Designing a minibinder for a nuclease domain, one substitution at a time

The binder covers a surface made of short stretches of strand and helix, where hydrophobic side chains lie among polar and charged ones. This surface belongs to the target, a Phage-Barnase-EndoU-ColicinE5/D-RelE like nuclease 3 domain-containing protein. The binder has 66 residues and meets it mainly through its first helix.

Target sequence: MEFATVAKPGAISKVTGVDVRGFRHAVSNQSISHTLKRHGNPKVEAPRGQIAVTPKDFEKLPQIVRLGTVHAPEPHKSLLPRFVIKAEIDGIGYHYVGDVKAGKRRLDMVSLRMKKGSW

Starting binder sequence: MSAREAREEAAQATDLKIMLTQYLIDSNERLLKAGKAKEPRRTRRTVKALKAEKKAVKKKLARILS

The two are predicted to dock like this:
């Protein structure tokens, strides 16, 4: 599902080396399921100082990608260009990972993490 | 942010809520089909409520886009 036009194409282009003007942010059932499996268990997330992600939290994605600041990814194995968006909304810090699908002019959500305060 | 931009963002969030409600319907229906629901009657009631919620959210989206 495409849910937004890229709000900060210059910042994402700088981090990824891909001109992403006019690209669309998208999320899939697979990336939601992957995120909930990895980051949806409070017994796992609380020892990490993090908040477990729920399905409702993905309603924030338009705000996250509009308001957040763009950062380089952590070390990763992905063959696609990758970026991070960090946003704080109502005291909750979001760490959003996206990949660039250049051939589809799309920015796909990979994962979401949450904690109190800023990342 | 403009009123138009706020309306567009509300529509985007509402569309995501439809997708997420369907995700929950499908997850519960898979449990029922597999015989893995701990409380099948409660799970069937939850699916019925989620389907009603999805219908209400679709009406909300139509109003935002009108």
């Amino acid at each position: 599902m495409e849910f937004a036009t890229v709000a900060k194409p210059g910042a994402i282009s700088k981090v990824t080396g891909v001109d992403v003007r006019g690209f669309r942010h998208a999320v899939s059932n697979q990336s939601i399921s992957h995120t909930l499996k990895r980051h949806g268990n409070p017994k796992v997330e609380a020892p990490r100082g993090q908040i477990a992600v729920t399905p409702k939290d993905f309603e924030k994605l338009p705000q996250i990608v509009r308001l957040g600041t763009v950062h380089a990814p952590e070390p990763h194995k992905s063959l696609l260009p990758r970026f991070v968006i960090k946003a704080e909304i109502d005291g909750i810090g979001y760490h959003y990972v996206g990949d660039v699908k250049a051939g589809k002019r799309r920015l796909d959500m990979v994962s979401l993490r949450m904690k109190k305060g800023s990342w | 942010m403009s009123a138009r931009e706020a309306r567009e963002e509300a529509a985007q969030a509402t569309d995501l809520k439809i997708m997420l409600t369907q995700y929950l319907i499908d997850s519960n229906e898979r449990l029922l089909k597999a015989g893995k629901a701990k409380e099948p009657r409660r799970t069937r009631r939850t699916v019925k409520a989620l389907k009603a919620e999805k219908k209400a959210v679709k009406k909300k989206l139509a109003r935002i886009l009108s």

All structures and binding outcomes here are computed predictions, and none comes from an experiment. Each design makes one substitution in the template, meaning the best binder so far, which at first is the starting sequence.

1. Does L20Q hurt binding? Yes, it is predicted to hurt badly. In the template, L20 on the first helix rests against the target's P55 and F58. With glutamine there, the binder cannot be placed on the target with confidence. A likely reason is that burying a polar amide against these nonpolar rings costs it its hydrogen bonds to water. The template keeps leucine.

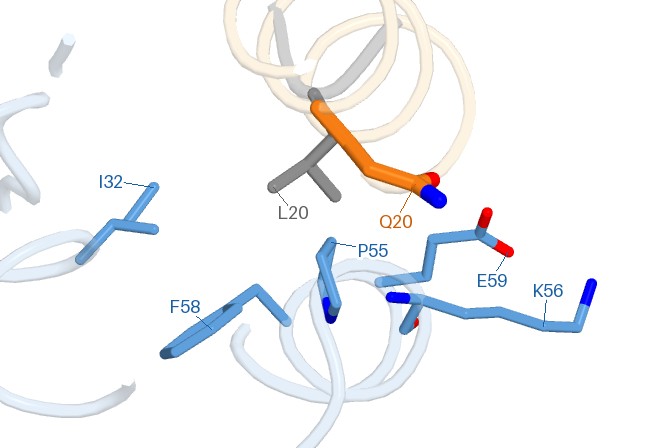
L20Q is shown with the old side chain in gray, the new one in orange, and target residues I32, P55, K56, F58 and E59 in blue. The close-ups each come from a single predicted structure, whose polar contacts are dashed; the text follows the consensus of the predictions, so the two can differ.

2. Is the L16N design worth synthesizing if your goal is tighter binding? No, it is expected to bind far worse. L16, one helical turn from L20, touches the target's M1, F3 and P62. Asparagine is shorter and polar, probably a poor match for these greasy neighbors, and no reliable bound arrangement emerges. Leucine stays.

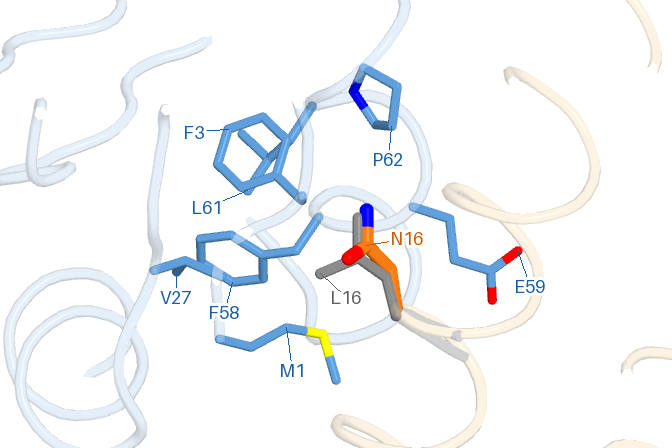
L16N is laid onto the template's pose, among target residues including M1, F3, F58 and P62.

3. Does K17S impair binding to the target? Yes, predicted binding is impaired. The binder's K17 lies against the target's E59. Serine keeps that contact and even adds a hydrogen bond, while binder Q12 loses touch with target P62. The new bond may not make up for removing a positive charge beside an acidic residue, and the substitution is dropped.

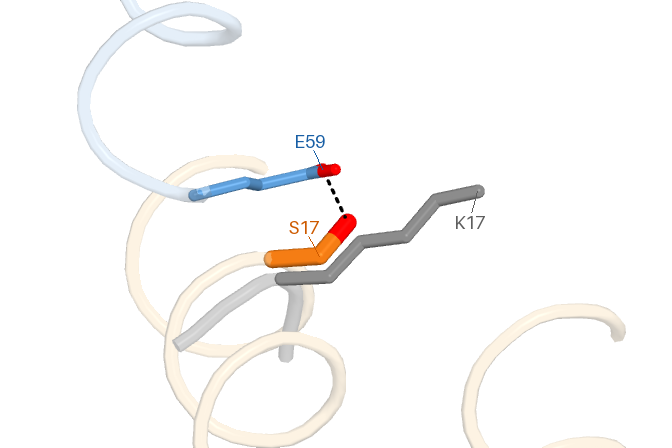
K17S is shown beside the target's E59.

4. What is the expected outcome of M19L? Probably diminished binding. The binder's M19 stretches across the target's M1, V27, S28, N29 and I32, whereas leucine reaches only M1. Both side chains are hydrophobic, so the difference seems to lie in reach and shape. The template is unchanged.

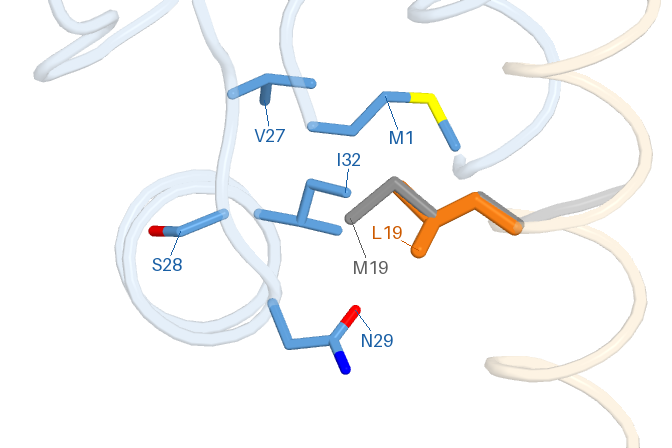
M19L is shown with target residues M1, V27, S28, N29 and I32.

5. Does A13L hurt the binder's hold on the target? Yes, the modelled binding weakens. A13 only grazes the target's E59 and P62, and leucine merely brushes E59. Meanwhile, binder E9 and Q12 both lose contact with P62, and Q12 loses its hydrogen bond to the backbone of target F3. The extra bulk may disturb its neighbors while adding little itself, so alanine remains.

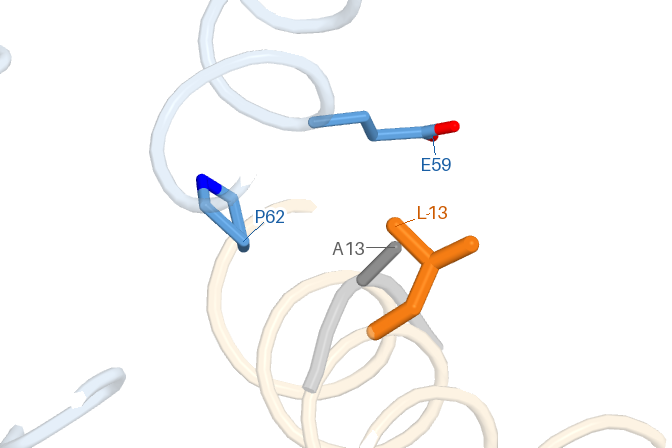
A13L appears next to the target's E59 and P62.

6. Is D15E worth making for tighter binding? Probably not, since predicted binding looks unchanged. Aspartate and the longer glutamate carry the same charge, and both lean on the target's M1. Farther along the helix, binder Y23 loses its hydrogen bond to target S33 with no evident overall cost. The template keeps D15.

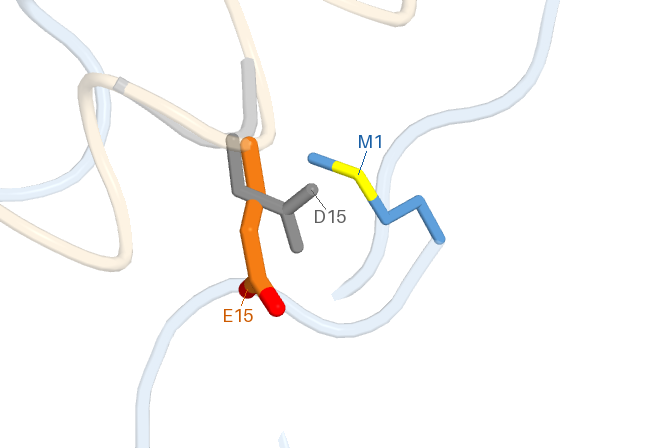
D15E is shown beside the target's M1.

7. Does D15L impair binding? No, in the prediction it is left intact. Leucine removes the charge but touches the same target residue, M1, as aspartate does. That acidic and hydrophobic side chains do about equally well suggests that this contact is undemanding. With no gain, the substitution is not carried forward.

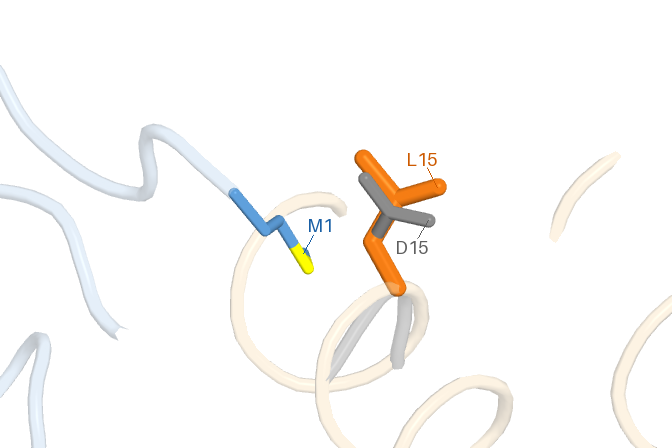
D15L is drawn with the target's M1.

8. What should we expect from Y23V? Greatly diminished binding is predicted. The binder's Y23 lies against the target's I32, S33 and L36 and hydrogen bonds to S33. With valine, no convincing complex forms in the computation. Valine probably cannot span the distance to this target helix, though the design does not separate loss of the ring from loss of the hydroxyl. Tyrosine stays.

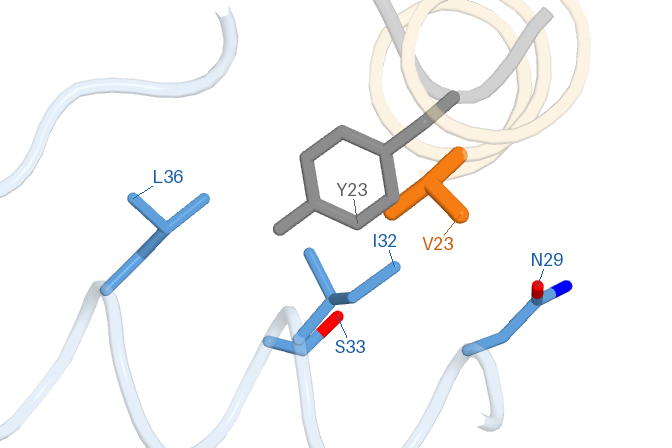
Y23V is shown with target residues N29, I32, S33 and L36.

9. Does M19F hurt binding? No, it is predicted to help. Phenylalanine retains methionine's contacts with the target's M1, S28 and I32 but gives up V27 and N29. Binder E9 and Q12 also lose target P62, and Q12 loses its hydrogen bond to the backbone of target F3. These losses do not explain the gain, but perhaps a rigid ring fits more snugly than a flexible chain. This design becomes the template.

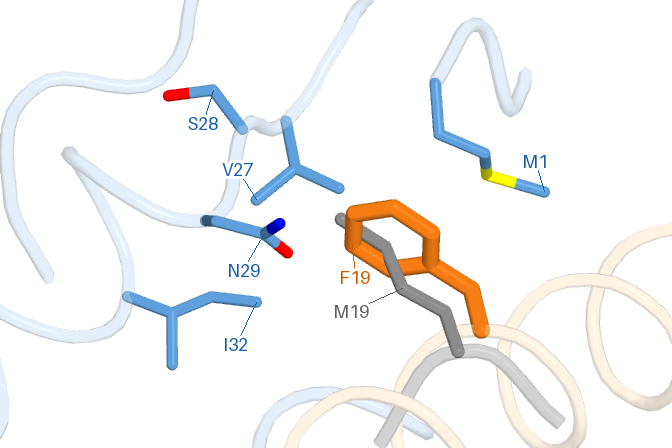
M19F appears among target residues M1, V27, S28, N29 and I32.

10. Is S27G worth synthesizing if you want a tighter binder? Yes, likely so, as computed binding improves. Neither serine nor glycine at this first-helix position makes lasting contact with the target. Elsewhere, binder E9 gains contact with target Q63, and binder Q12 regains target P62. Glycine usually destabilizes helices, but here it might let the binder settle slightly differently. The template now carries M19F and S27G.

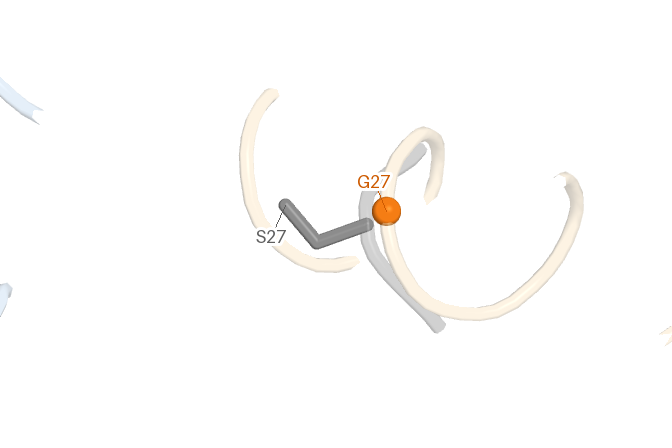
S27G is shown on the binder, with no target residue near enough to draw.

11. Does K17G impair binding to the target? Yes, binding is expected to suffer. In this template, K17 touches the target's E59 while sitting near the positively charged target K56. Glycine removes that possible repulsion but scarcely reaches E59. As with serine, the result suggests that lysine gives more than it costs, and K17 stays.

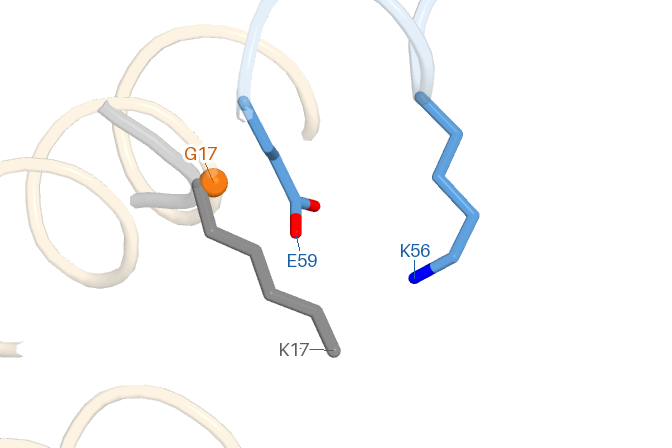
K17G is shown with the target's K56 and E59.

12. What is the expected binding outcome of L16W? Probably much weaker binding. The binder's L16 fits against the target's M1, F3 and P62, but with tryptophan there is no dependable placement of the binder. The large double ring presumably overfills the space. Taken with L16N, this suggests that both size and polarity matter here. The template is unchanged.

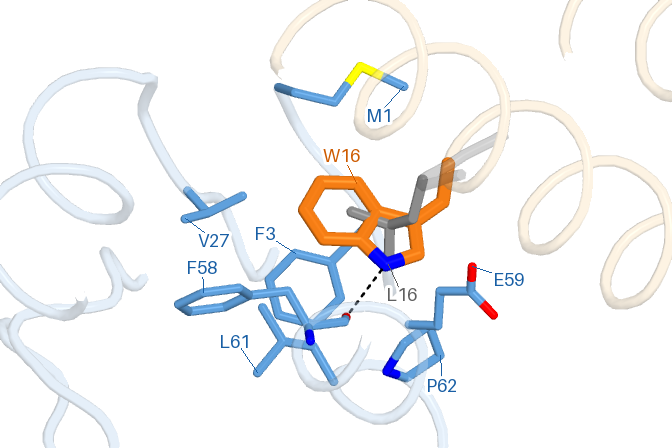
L16W appears among target residues including M1, F3, F58 and P62.

13. Does K17E hurt binding? Yes, the predicted loss is large. Glutamate still touches the target's E59, but the like-charge pairing of lysine with target K56 gives way to one with E59 itself, and the binder shifts position. Repulsion from this direct neighbor would explain why reversing the charge costs more than removing it. Lysine is retained.

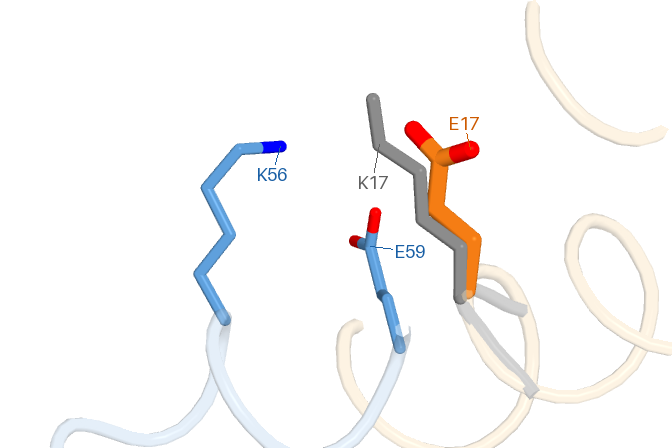
K17E is drawn beside the target's K56 and E59.

14. Is A34K worth making in pursuit of tighter binding? Probably not, because modelled binding stays about the same. Position 34 lies farther along the binder's first helix, where neither alanine nor lysine holds a steady contact with the target. The added charge apparently finds no partner there, and the template keeps alanine.

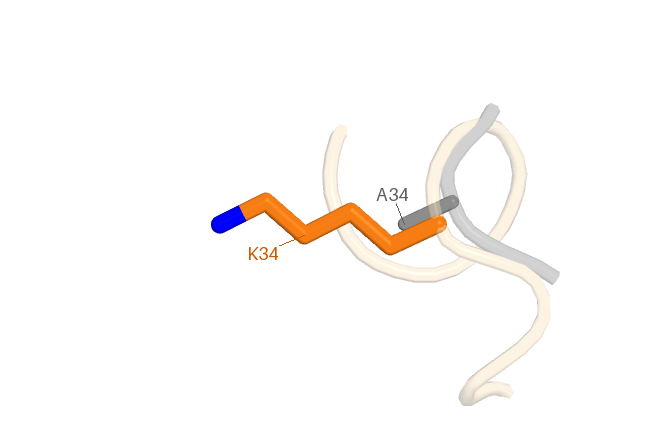
A34K is shown on the binder, with no target residue close enough to include.

15. Does F19L impair binding? Yes, it is predicted to impair it severely. The binder's F19 covers the target's M1, S28 and I32, while leucine again reaches only M1. Target P55 also trades its contact with binder L24 for one with binder L20. Leucine has now fallen behind both methionine and phenylalanine, which supports the idea that it covers too little of this patch. F19 stays.

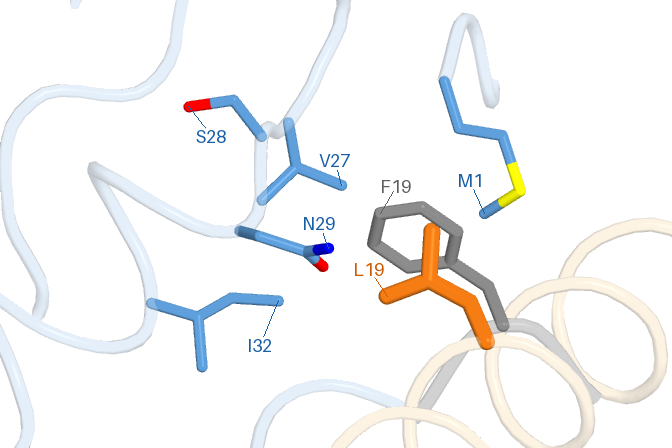
F19L is shown with target residues M1, V27, S28, N29 and I32.

16. What outcome is expected from M1Q, at the binder's own first residue? Probably unchanged binding. This methionine sits in a loop and rests on the target's R66, which glutamine only skims. Chain ends are often mobile, so the contact may be worth little. The substitution is not adopted.

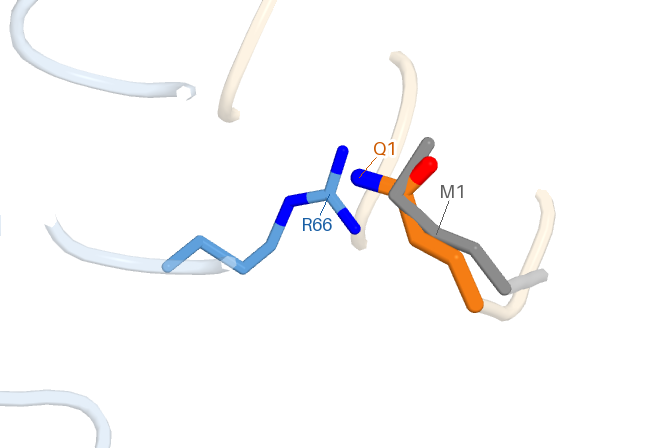
The binder's M1Q substitution is shown beside the target's R66.

17. Does L24H hurt binding? Yes, computed binding declines. Leucine and histidine both touch the target's P55, but contacts toward the start of the binder disappear: its M1, E9 and Q12 lose their packing against target R66, Q63 and P62, respectively. The more polar ring may sit differently on the proline and tilt the helix a little. The template keeps L24.

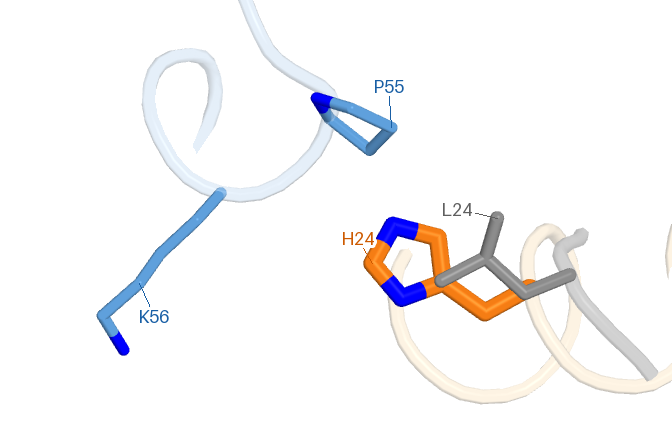
L24H appears next to the target's P55 and K56.

18. Is the L16I design worth synthesizing for tighter binding? Yes, it likely is, with better binding predicted. Isoleucine keeps leucine's contacts with the target's F3 and P62 and exchanges target M1 for F58. Binder Q12 also gains target A4, and binder F19 gains target V27. The two side chains match in size and are both hydrophobic, so the different branching probably gives a closer fit. L16I joins the template.

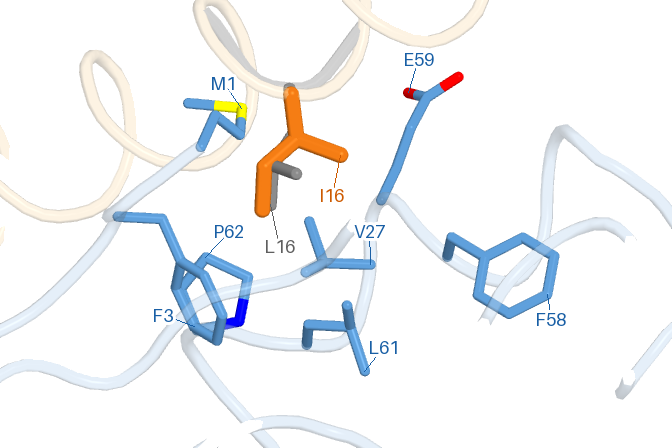
L16I is shown among target residues including M1, F3, V27, F58 and P62.

19. Does F19W impair binding to the target? Yes, the prediction is for weaker binding. Tryptophan keeps phenylalanine's contacts with the target's M1, V27, S28 and I32 and adds N29. However, binder D15 loses target M1, and binder K17 comes near the like charge of target K56. The larger ring may win its extra contact by nudging the helix out of its best position. Phenylalanine remains.

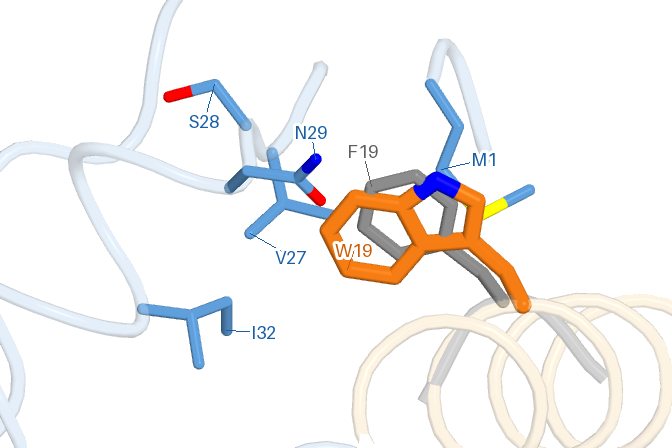
F19W is drawn with target residues M1, V27, S28, N29 and I32.

The best design overall is design 18, which combines L16I, M19F and S27G. It is predicted to bind far better than the starting binder, and its interface is modelled with confidence.

Final binder sequence: MSAREAREEAAQATDIKIFLTQYLIDGNERLLKAGKAKEPRRTRRTVKALKAEKKAVKKKLARILS

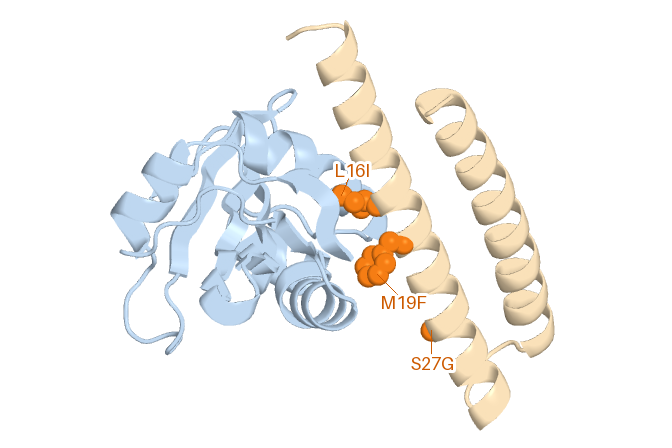
The whole final complex is shown with the target in pale blue, the binder in pale orange, and the side chains that differ from the start as orange spheres.

For this target, the predictions favor a helix with a hydrophobic face built from binder positions 16, 19, 20 and 23. Position 16 does best with isoleucine against the target's F3, F58 and P62, and poorly with polar asparagine or bulky tryptophan. Position 19 favors phenylalanine across the target's M1, V27, S28 and I32, where leucine seems too short and tryptophan too large. Position 20 favors leucine over polar glutamine, meeting target I32 and F58 in the final complex. Position 23 favors tyrosine over the small valine, reaching target N29 and I32 and hydrogen bonding to S33.

Around that face, the predictions favor lysine at binder position 17 beside the target's E59, a small alanine at 13, leucine at 24 and glycine at 27, whose benefit appears indirect. Binder positions 1, 15 and 34 tolerate the substitutions tried. The largest predicted losses mark what to avoid: polar amides at 16 or 20, too much bulk at 16, smaller aliphatic side chains in place of the rings at 19 and 23, and a negative charge facing the target's E59.